The target is a GAF domain-containing protein from Phyllobacteriaceae, or possibly one domain of it: MTMKLSGHDVDLDEPATVYEDRFTPGLFFSHLSQAIRYVACIPIGKQSGSVSIVSQSGLQFGVAEINVLHDHLLRSRAAKANPTAF

The starting binder is a 123-residue nanobody: QVKLEESGGGSVQAGGSLRLSCAASGHLPRRYDMGWFRQVPGKEREGVARIATRTGVAWYADSVRDRFTISQDNAKNTVYLQMNSLKLEDTAIYYCTLLWLATPENPEPYLVWGQGTQVTVSS

The predicted pose of the binder on its target:
């Protein structure tokens, strides 16, 4: 699934890595959508302002971009919920 | 068994430049990052620069931004730290690191540290 963000095509299915801080170990996800949901589940009081996601294609997303992408994922899930619910 | 071979440390006057190199060899993982940490005696190690080797995306500590540049030569599995406009506070032991990325299926990351190379900045 792709979308545009800041003039870039974003492939939500490509691999991506979450960096919770600049120098902590990275956590690799098979899909960018999974990485976005992982960050979104971090409690707001526990989330570093330096959190980022780097996609395999080389795009980098900070907190603002992650929030936008997560809102997109929530809208897409809501739109599809009835077809996949049975 | 990953080996890290560091070079390029030494002494330099304030305002000078040094270039550190770190070559990785051995059984390298498919996905890894490389970077540099430094340690002043009596203090904890701090991150300096990091590069995601597959994408080229780099991060820097605020204290070195615009003065240090991390780069890579993927053909040689080597990263470089170009250190310009060096200050007295940059005096430290600099450690190369290689990090295997964790996954949800294998959540324990693996870090390899170099032996460290001394950088000394004098007035």
């Amino acid at each position: 699934m792709t979308m545009k963000l800041s003039g870039h095509d974003v492939d939500l299915d490509e691999p991506a890595t979450v960096y919770e801080d600049r120098f902590t170990p990275g956590l690799f996800f098979s899909h960018l959508s999974q990485a976005i949901r992982y960050v979104a589940c971090i409690p707001i009081g526990k989330q570093s302002g330096s959190v980022s996601i780097v996609s395999q294609s080389g795009l980098q997303f900070g907190v603002a971009e992650i929030n936008v992408l997560h809102d997109h994922l929530l809208r897409s899930r809501a739109a599809k919920a009835n077809p996949t619910a049975f | 068994q990953v080996k890290l071979e560091e070079s390029g440390g030494g002494s330099v006057q304030a305002g000078g430049s040094l270039r550190l190199s770190c070559a990785a060899s051995g059984h390298l993982p498919r996905r890894y990052d490389m970077g540099w940490f430094r340690q002043v005696p009596g203090k904890e190690r701090e991150g300096v620069a990091r590069i995601a080797t597959r994408t080229g995306v780099a991060w820097y500590a605020d204290s070195v931004r615009d003065r240090f540049t991390i780069s890579q030569d993927n053909a040689k599995n080597t990263v470089y730290l170009q250190m310009n406009s060096l200050k007295l506070e940059d005096t430290a032991i600099y450690y190369c690191t290689l990090l295997w990325l964790a996954t949800p299926e294998n959540p324990e990351p693996y870090l390899v540290w170099g032996q460290g190379t001394q950088v000394t900045v004098s007035s």

The site centers on a target loop, Arg22 to Gly26, and the strands on either side, which carry Tyr19 and Phe28. A neighboring target stretch runs from Val54 to Gln60. Numbering is sequential along each chain, with no antibody scheme applied. All structures and binding changes here are computed predictions, not lab measurements. Each mutant is built on the current lead, the best binder so far, and compared with it.

We begin with Thr103→His in the binder's CDR3 loop, where threonine rests against target Phe28. Adding this substitution should make binding much weaker. The mutant cannot be placed on the target with confidence, so its contacts are unknown, but a histidine ring may be too bulky here.

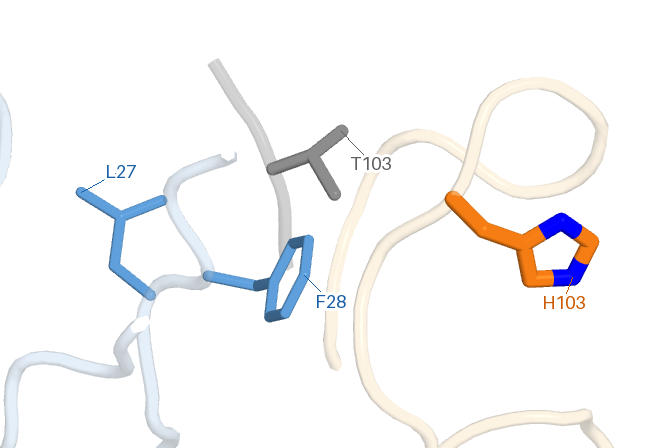
Thr103→His overlaid on the lead's pose near target Leu27 and Phe28, with the old side chain gray, the new one orange and target residues blue. The close-ups each come from a single predicted structure, whose polar contacts are dashed; the text follows the consensus of the predictions, so the two can differ.

Next come Asp33→Tyr in CDR1 and Leu99→Gly in CDR3. The aspartate hydrogen-bonds to target Tyr19, and the leucine touches target Pro25. The pair likely disfavors complex formation strongly. No reliable structure emerges, and either the lost polar partner or the lost nonpolar surface could be responsible.

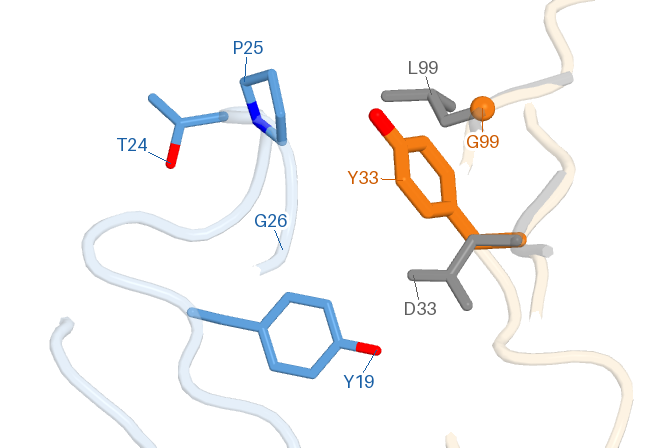
Asp33→Tyr and Leu99→Gly overlaid on the lead's pose near target Tyr19 and Pro25.

In CDR2, Ala52→Val changes a residue that grazes target Tyr19, while Thr55→His changes one lying against target Val54, Gln56 and Gly58. Compared with the current lead, this mutant shows about the same predicted affinity. Both new residues form hydrogen bonds, to Tyr19 and the Gln56 backbone respectively, but extra bonds need not bring a net gain. Neither substitution is kept.

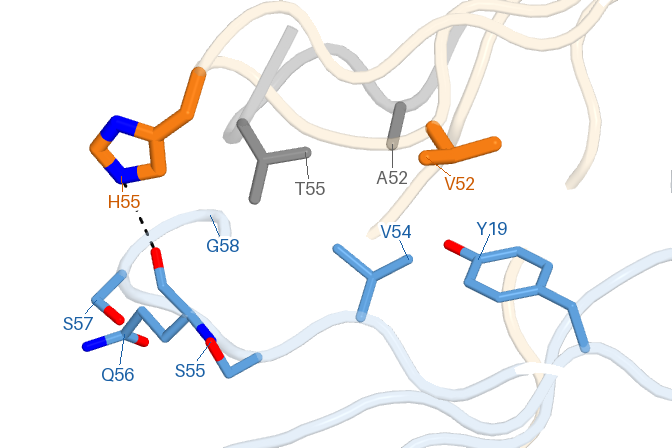
Ala52→Val and Thr55→His with target Tyr19, Val54 and Gln56.

Asp33→Arg and Arg50→Leu replace two neighbors of target Tyr19. The binder's Arg50, in CDR2, also touches target Phe23 and hydrogen-bonds to the target backbone at Arg22 and Thr24. Here's the takeaway: predicted binding deteriorates sharply. There is no trustworthy complex to inspect, though losing the original hydrogen bonds at both positions is a plausible cause.

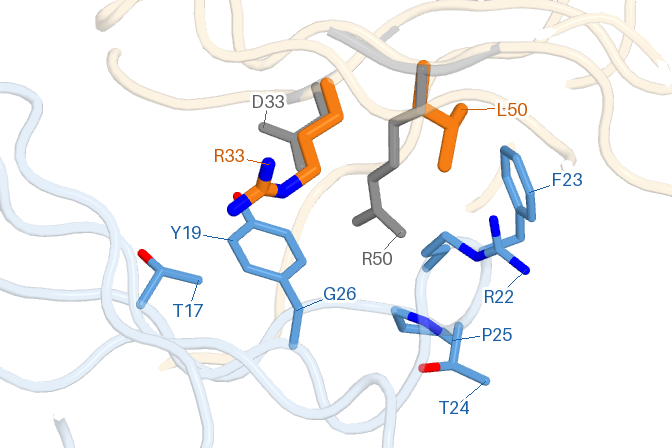
Asp33→Arg and Arg50→Leu overlaid on the lead's pose near target Tyr19, Arg22 and Phe23.

Arg50→Tyr comes with Ala102→Gly, at a CDR3 residue whose backbone hydrogen-bonds to that of target Gly26 and Phe28. Adding these should make binding far weaker. The binding geometry becomes uncertain. Tyrosine probably cannot copy arginine's bonds to the target loop, and glycine may loosen CDR3.

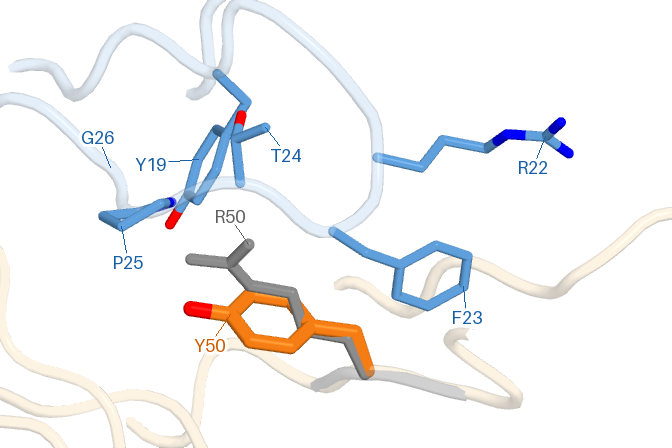
Arg50→Tyr overlaid on the lead's pose near target Tyr19 and Phe23.

Pro109→Asp alters a CDR3 residue that sits against target Pro25. It likely disfavors complex formation by a wide margin. No convincing bound arrangement appears, perhaps because a carboxylate is costly to strip of water beside a nonpolar ring.

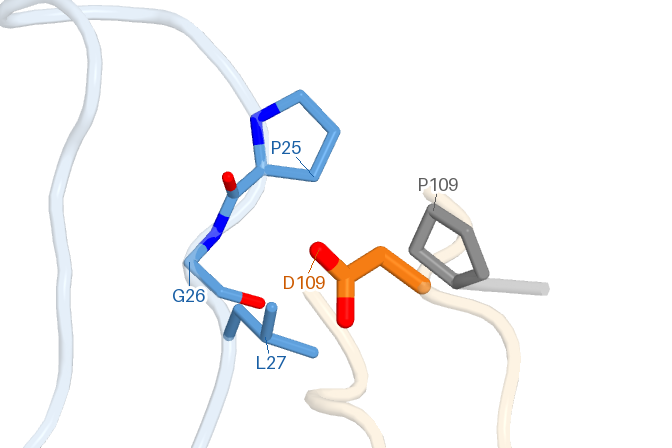
Pro109→Asp overlaid on the lead's pose near target Pro25.

Leu101→Val shortens a CDR3 side chain that touches target Thr17 and Gly26. Against the current lead, this mutant shows a large gain in predicted affinity. Valine gives up Thr17 and lies along target Gly26, Leu27 and Phe28. Its compact, branched shape favors an extended backbone, which may support the pairing made by binder Ala102 next door. This mutant becomes the current lead.

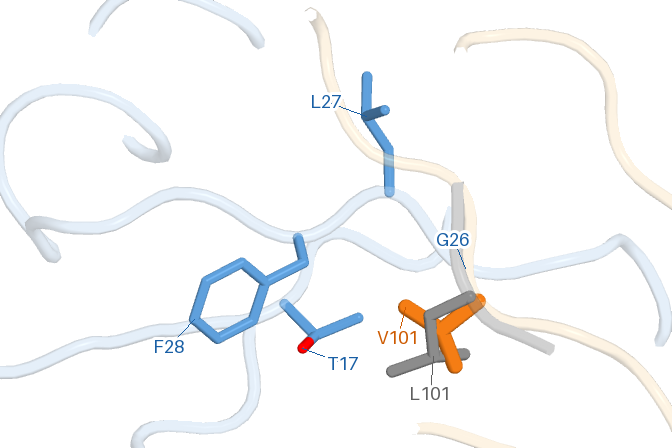
Leu101→Val with target Thr17, Gly26, Leu27 and Phe28.

Val101→Ser changes that same residue, alongside Pro104→Thr at a CDR3 contact with target Phe29. The takeaway is that modelled binding deteriorates badly. Without a dependable structure, we can only infer that more polar side chains suit this greasy stretch poorly.

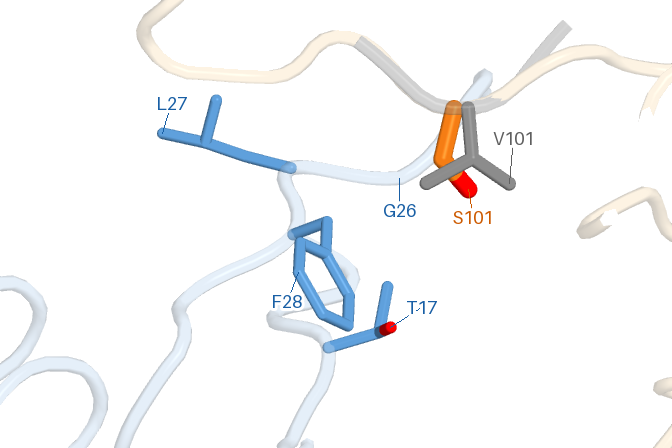
Val101→Ser with target Gly26, Leu27 and Phe28.

Leu111→Lys puts a charge on a CDR3 position that touches target Pro25 in the current lead. Adding it should make binding little different. Lysine leaves Pro25 and only brushes target Phe23, suggesting that the leucine's contact is dispensable. The lead stays as it is.

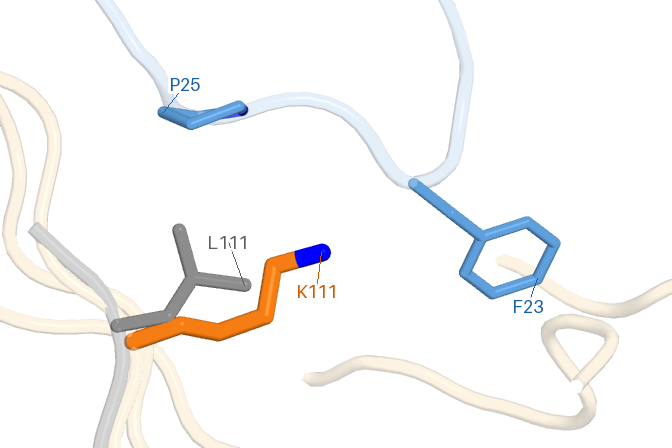
Leu111→Lys with target Phe23 and Pro25.

Trp59→Val shrinks a CDR2 residue spanning target Tyr19, Arg22 and Val54, while Pro107→Arg changes a CDR3 residue with no consistent target contact. Together they likely favor complex formation. Valine retains only Arg22, but the new arginine reaches target Leu27 and hydrogen-bonds to target Tyr38, on a helix. That added reach may explain the gain, although the two effects cannot be separated. Both are carried forward.

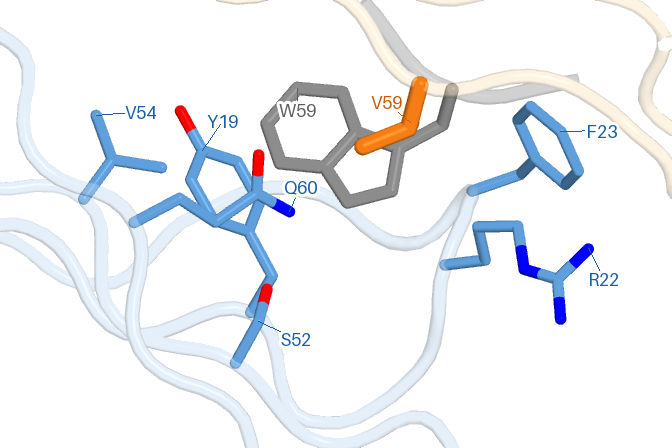
Trp59→Val with target Tyr19, Arg22 and Val54.

Val57→Ile enlarges a CDR2 contact with target Val54, Gly58 and Gln60, and Val101→Leu restores the original residue beside target Gly26 and Phe28. Relative to the current lead, the mutant shows a loss of predicted affinity. Isoleucine keeps the same partners, while leucine adds target Thr17. Given the earlier single substitution at 101, a poorer fit for leucine is the likelier cause.

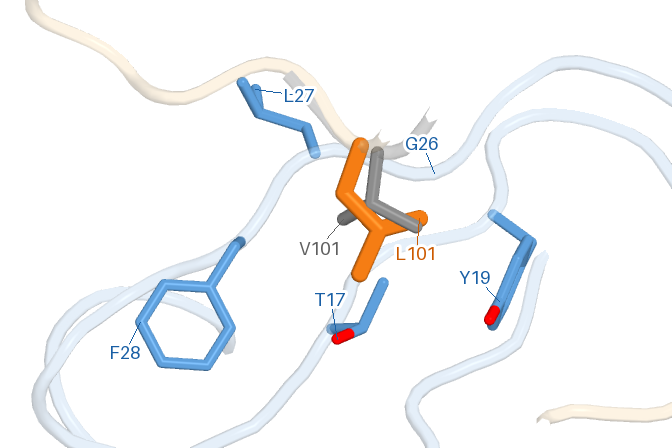
Val101→Leu with target Thr17, Gly26 and Phe28.

Arg54→Tyr changes a CDR2 residue that skims target Gln56, and Leu111→Tyr revisits a contact with target Pro25. The upshot is that computed binding holds steady. Binder Tyr54 settles against Gln56, and binder Tyr111 keeps Pro25 while hydrogen-bonding to the backbone of target Phe23. These additions bring no clear benefit and are left behind.

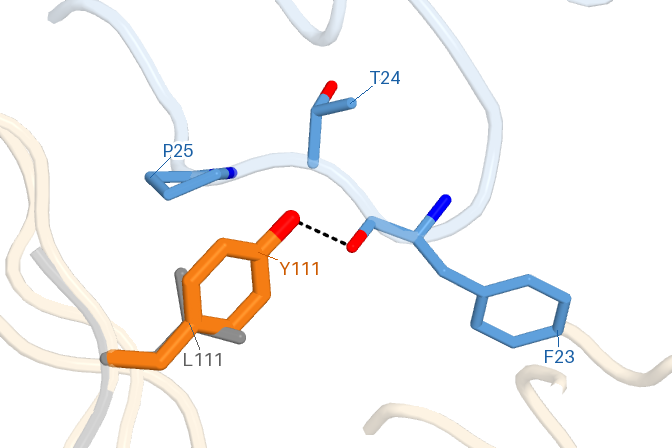
Leu111→Tyr with target Phe23, Thr24 and Pro25.

Val59→Trp and Val101→Pro replace one valine touching target Arg22 and another touching target Gly26 and Phe28. Adding them should weaken binding greatly. Tryptophan recovers its old partners and proline keeps valine's, but binder Arg107 loses its bond to target Tyr38, and binder Val57 leaves target Gly58 and Gln60. The bulky ring or the constrained backbone may shift how the nanobody sits.

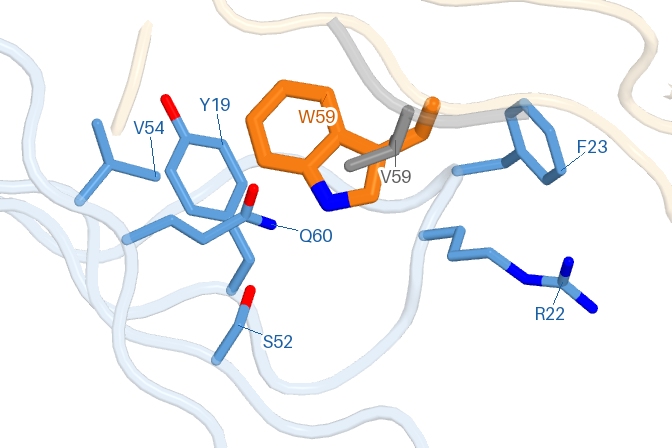
Val59→Trp with target Tyr19, Arg22 and Val54.

Arg50→Ile comes alone. In the current lead, this arginine lies against target Tyr19 and Phe23 and bonds to the backbone of target Arg22. The substitution likely disfavors complex formation heavily, and leaves no credible docked structure. Isoleucine lacks both arginine's reach and its hydrogen-bond donors, which this spot seems to need.

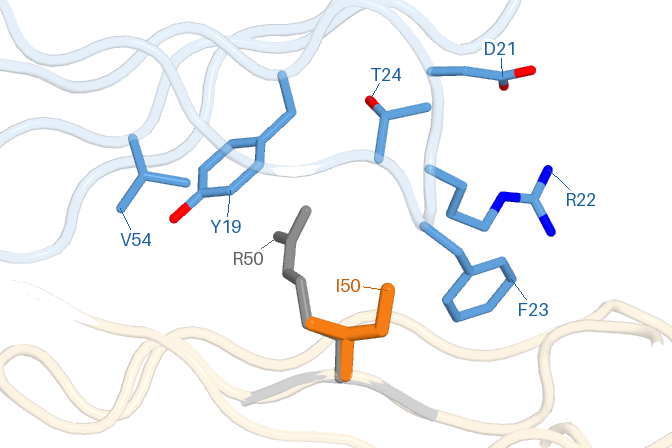
Arg50→Ile overlaid on the lead's pose near target Tyr19, Arg22 and Phe23.

Thr55→Leu alters a contact with target Val54 and Gln56, and Pro104→Met one with target Leu27 and Phe29. Next to the current lead, this mutant shows essentially no change in expected affinity. Leucine loses Val54, while methionine adds target Tyr38. The effects may cancel or may both be small, and neither substitution is kept.

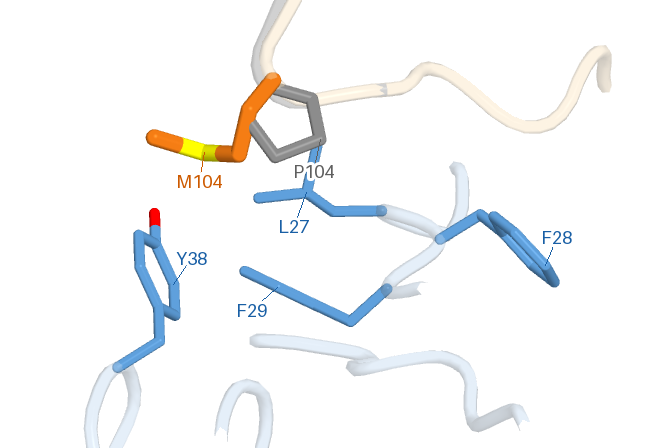
Pro104→Met with target Leu27, Phe29 and Tyr38.

Val57→Tyr and Leu99→Asn change the valine facing target Val54, Gly58 and Gln60 and the leucine on target Pro25. Here the prediction is that binding deteriorates steeply. Tyrosine gains a hydrogen bond to Gln60 but loses Gly58. Asparagine stays by Pro25, although binder Leu111 slips off it. Thinner nonpolar cover on Pro25, or crowding by tyrosine, could be the cost.

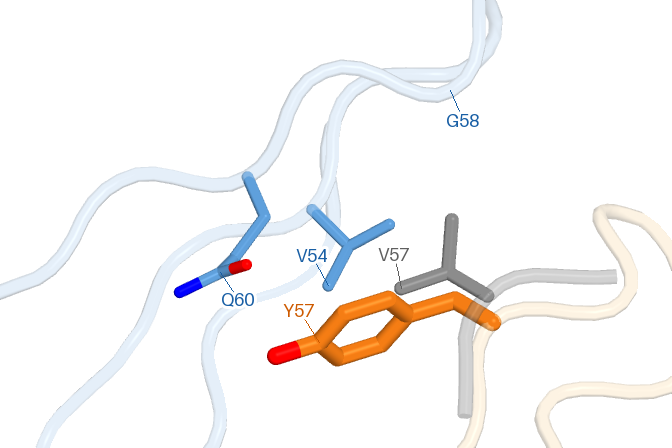
Val57→Tyr with target Val54, Gly58 and Gln60.

In CDR3, Trp100→Lys replaces a residue that only grazes target Pro25 and Gly26, and Pro109→Ser one resting on Pro25. Adding both should make binding tighter. Their contacts hardly change, so they do not explain the gain. Elsewhere, binder Leu99 picks up target Thr24 and binder Ala61 leaves target Phe23, hinting at a subtle repositioning. This mutant takes over as the current lead.

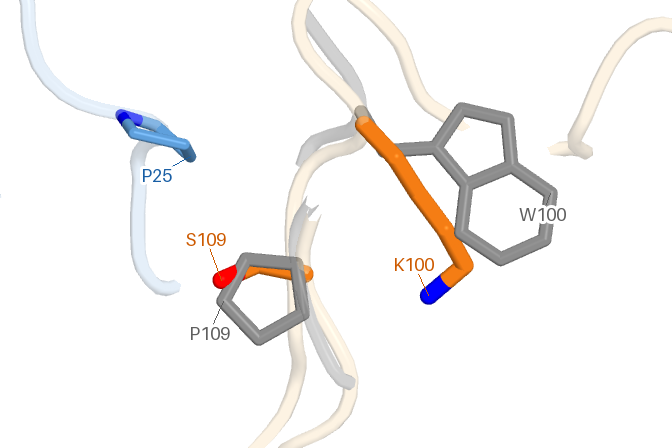
Trp100→Lys and Pro109→Ser with target Pro25.

Arg50→Met and Ala52→Trp replace the arginine on target Tyr19, Arg22 and Phe23 and the alanine just reaching Tyr19. The pair likely disfavors complex formation. Methionine holds only Phe23, while tryptophan hydrogen-bonds to Tyr19 and touches target Val54 and Gln60. Those additions apparently fail to make up for the arginine.

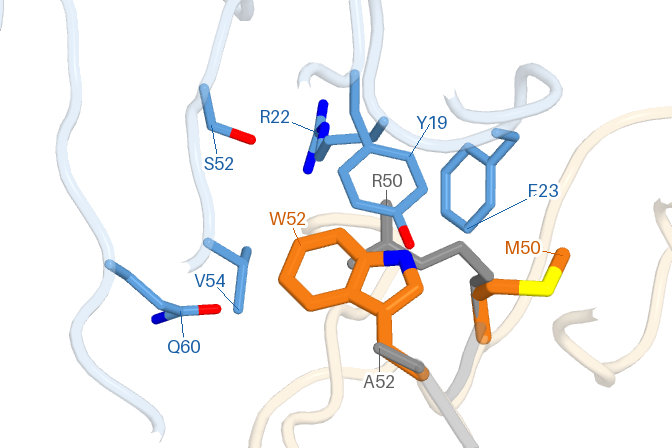
Arg50→Met and Ala52→Trp with target Tyr19, Phe23, Val54 and Gln60.

Arg50→Tyr replaces that arginine again, now with Leu111→Val beside target Pro25. Compared with the current lead, the mutant shows a large loss of predicted affinity. Its placement is unreliable, but the other mutants at position 50 point to the missing arginine as the main cause.

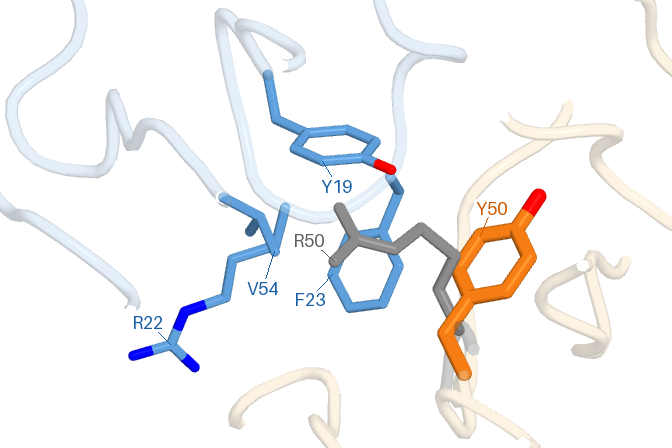
Arg50→Tyr overlaid on the lead's pose near target Tyr19, Arg22 and Phe23.

The best design overall carries Trp59→Val, Trp100→Lys, Leu101→Val, Pro107→Arg and Pro109→Ser. Its interface is modelled with confidence, and it is predicted to bind far better than the starting nanobody.

Its sequence is: QVKLEESGGGSVQAGGSLRLSCAASGHLPRRYDMGWFRQVPGKEREGVARIATRTGVAVYADSVRDRFTISQDNAKNTVYLQMNSLKLEDTAIYYCTLLKVATPENRESYLVWGQGTQVTVSS

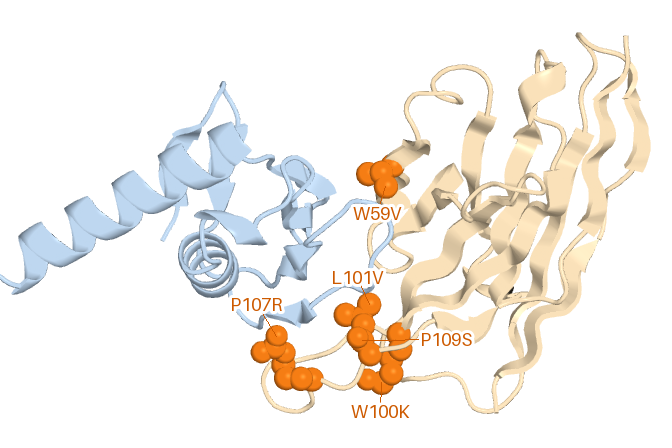
The whole final complex, with the target pale blue, the binder pale orange and the side chains that differ from the start as orange spheres.

So what does this target want? Around target Tyr19, Arg22 and Phe23, the predictions favor arginine at binder position 50, long enough to lie against the rings while bonding to the backbone. Every mutant lacking it fares worse. The best design also keeps binder Asp33 bonded to Tyr19, along with two untested framework contacts: binder Phe37 against Phe23, and a salt bridge from binder Asp62 to Arg22.

Along target Pro25 to Phe29, the predictions favor compact CDR3 side chains: valine over leucine at 101, threonine over histidine at 103, and Ala102 pairing backbone to backbone between them. Binder Leu99 covers Pro25 and seems worth keeping, though it is only ever changed in pairs. Binder Arg107, reaching target Tyr38, is favored together with Val59, as is Lys100 together with Ser109.

The predictions argue against aspartate at binder position 109, and serine and proline at 101 appear only in much poorer mutants. Extra contacts from binder positions 52, 54, 55 and 111 come with no predicted gain, so a close fit along the target's loop and adjoining strand appears to matter more than touching additional residues.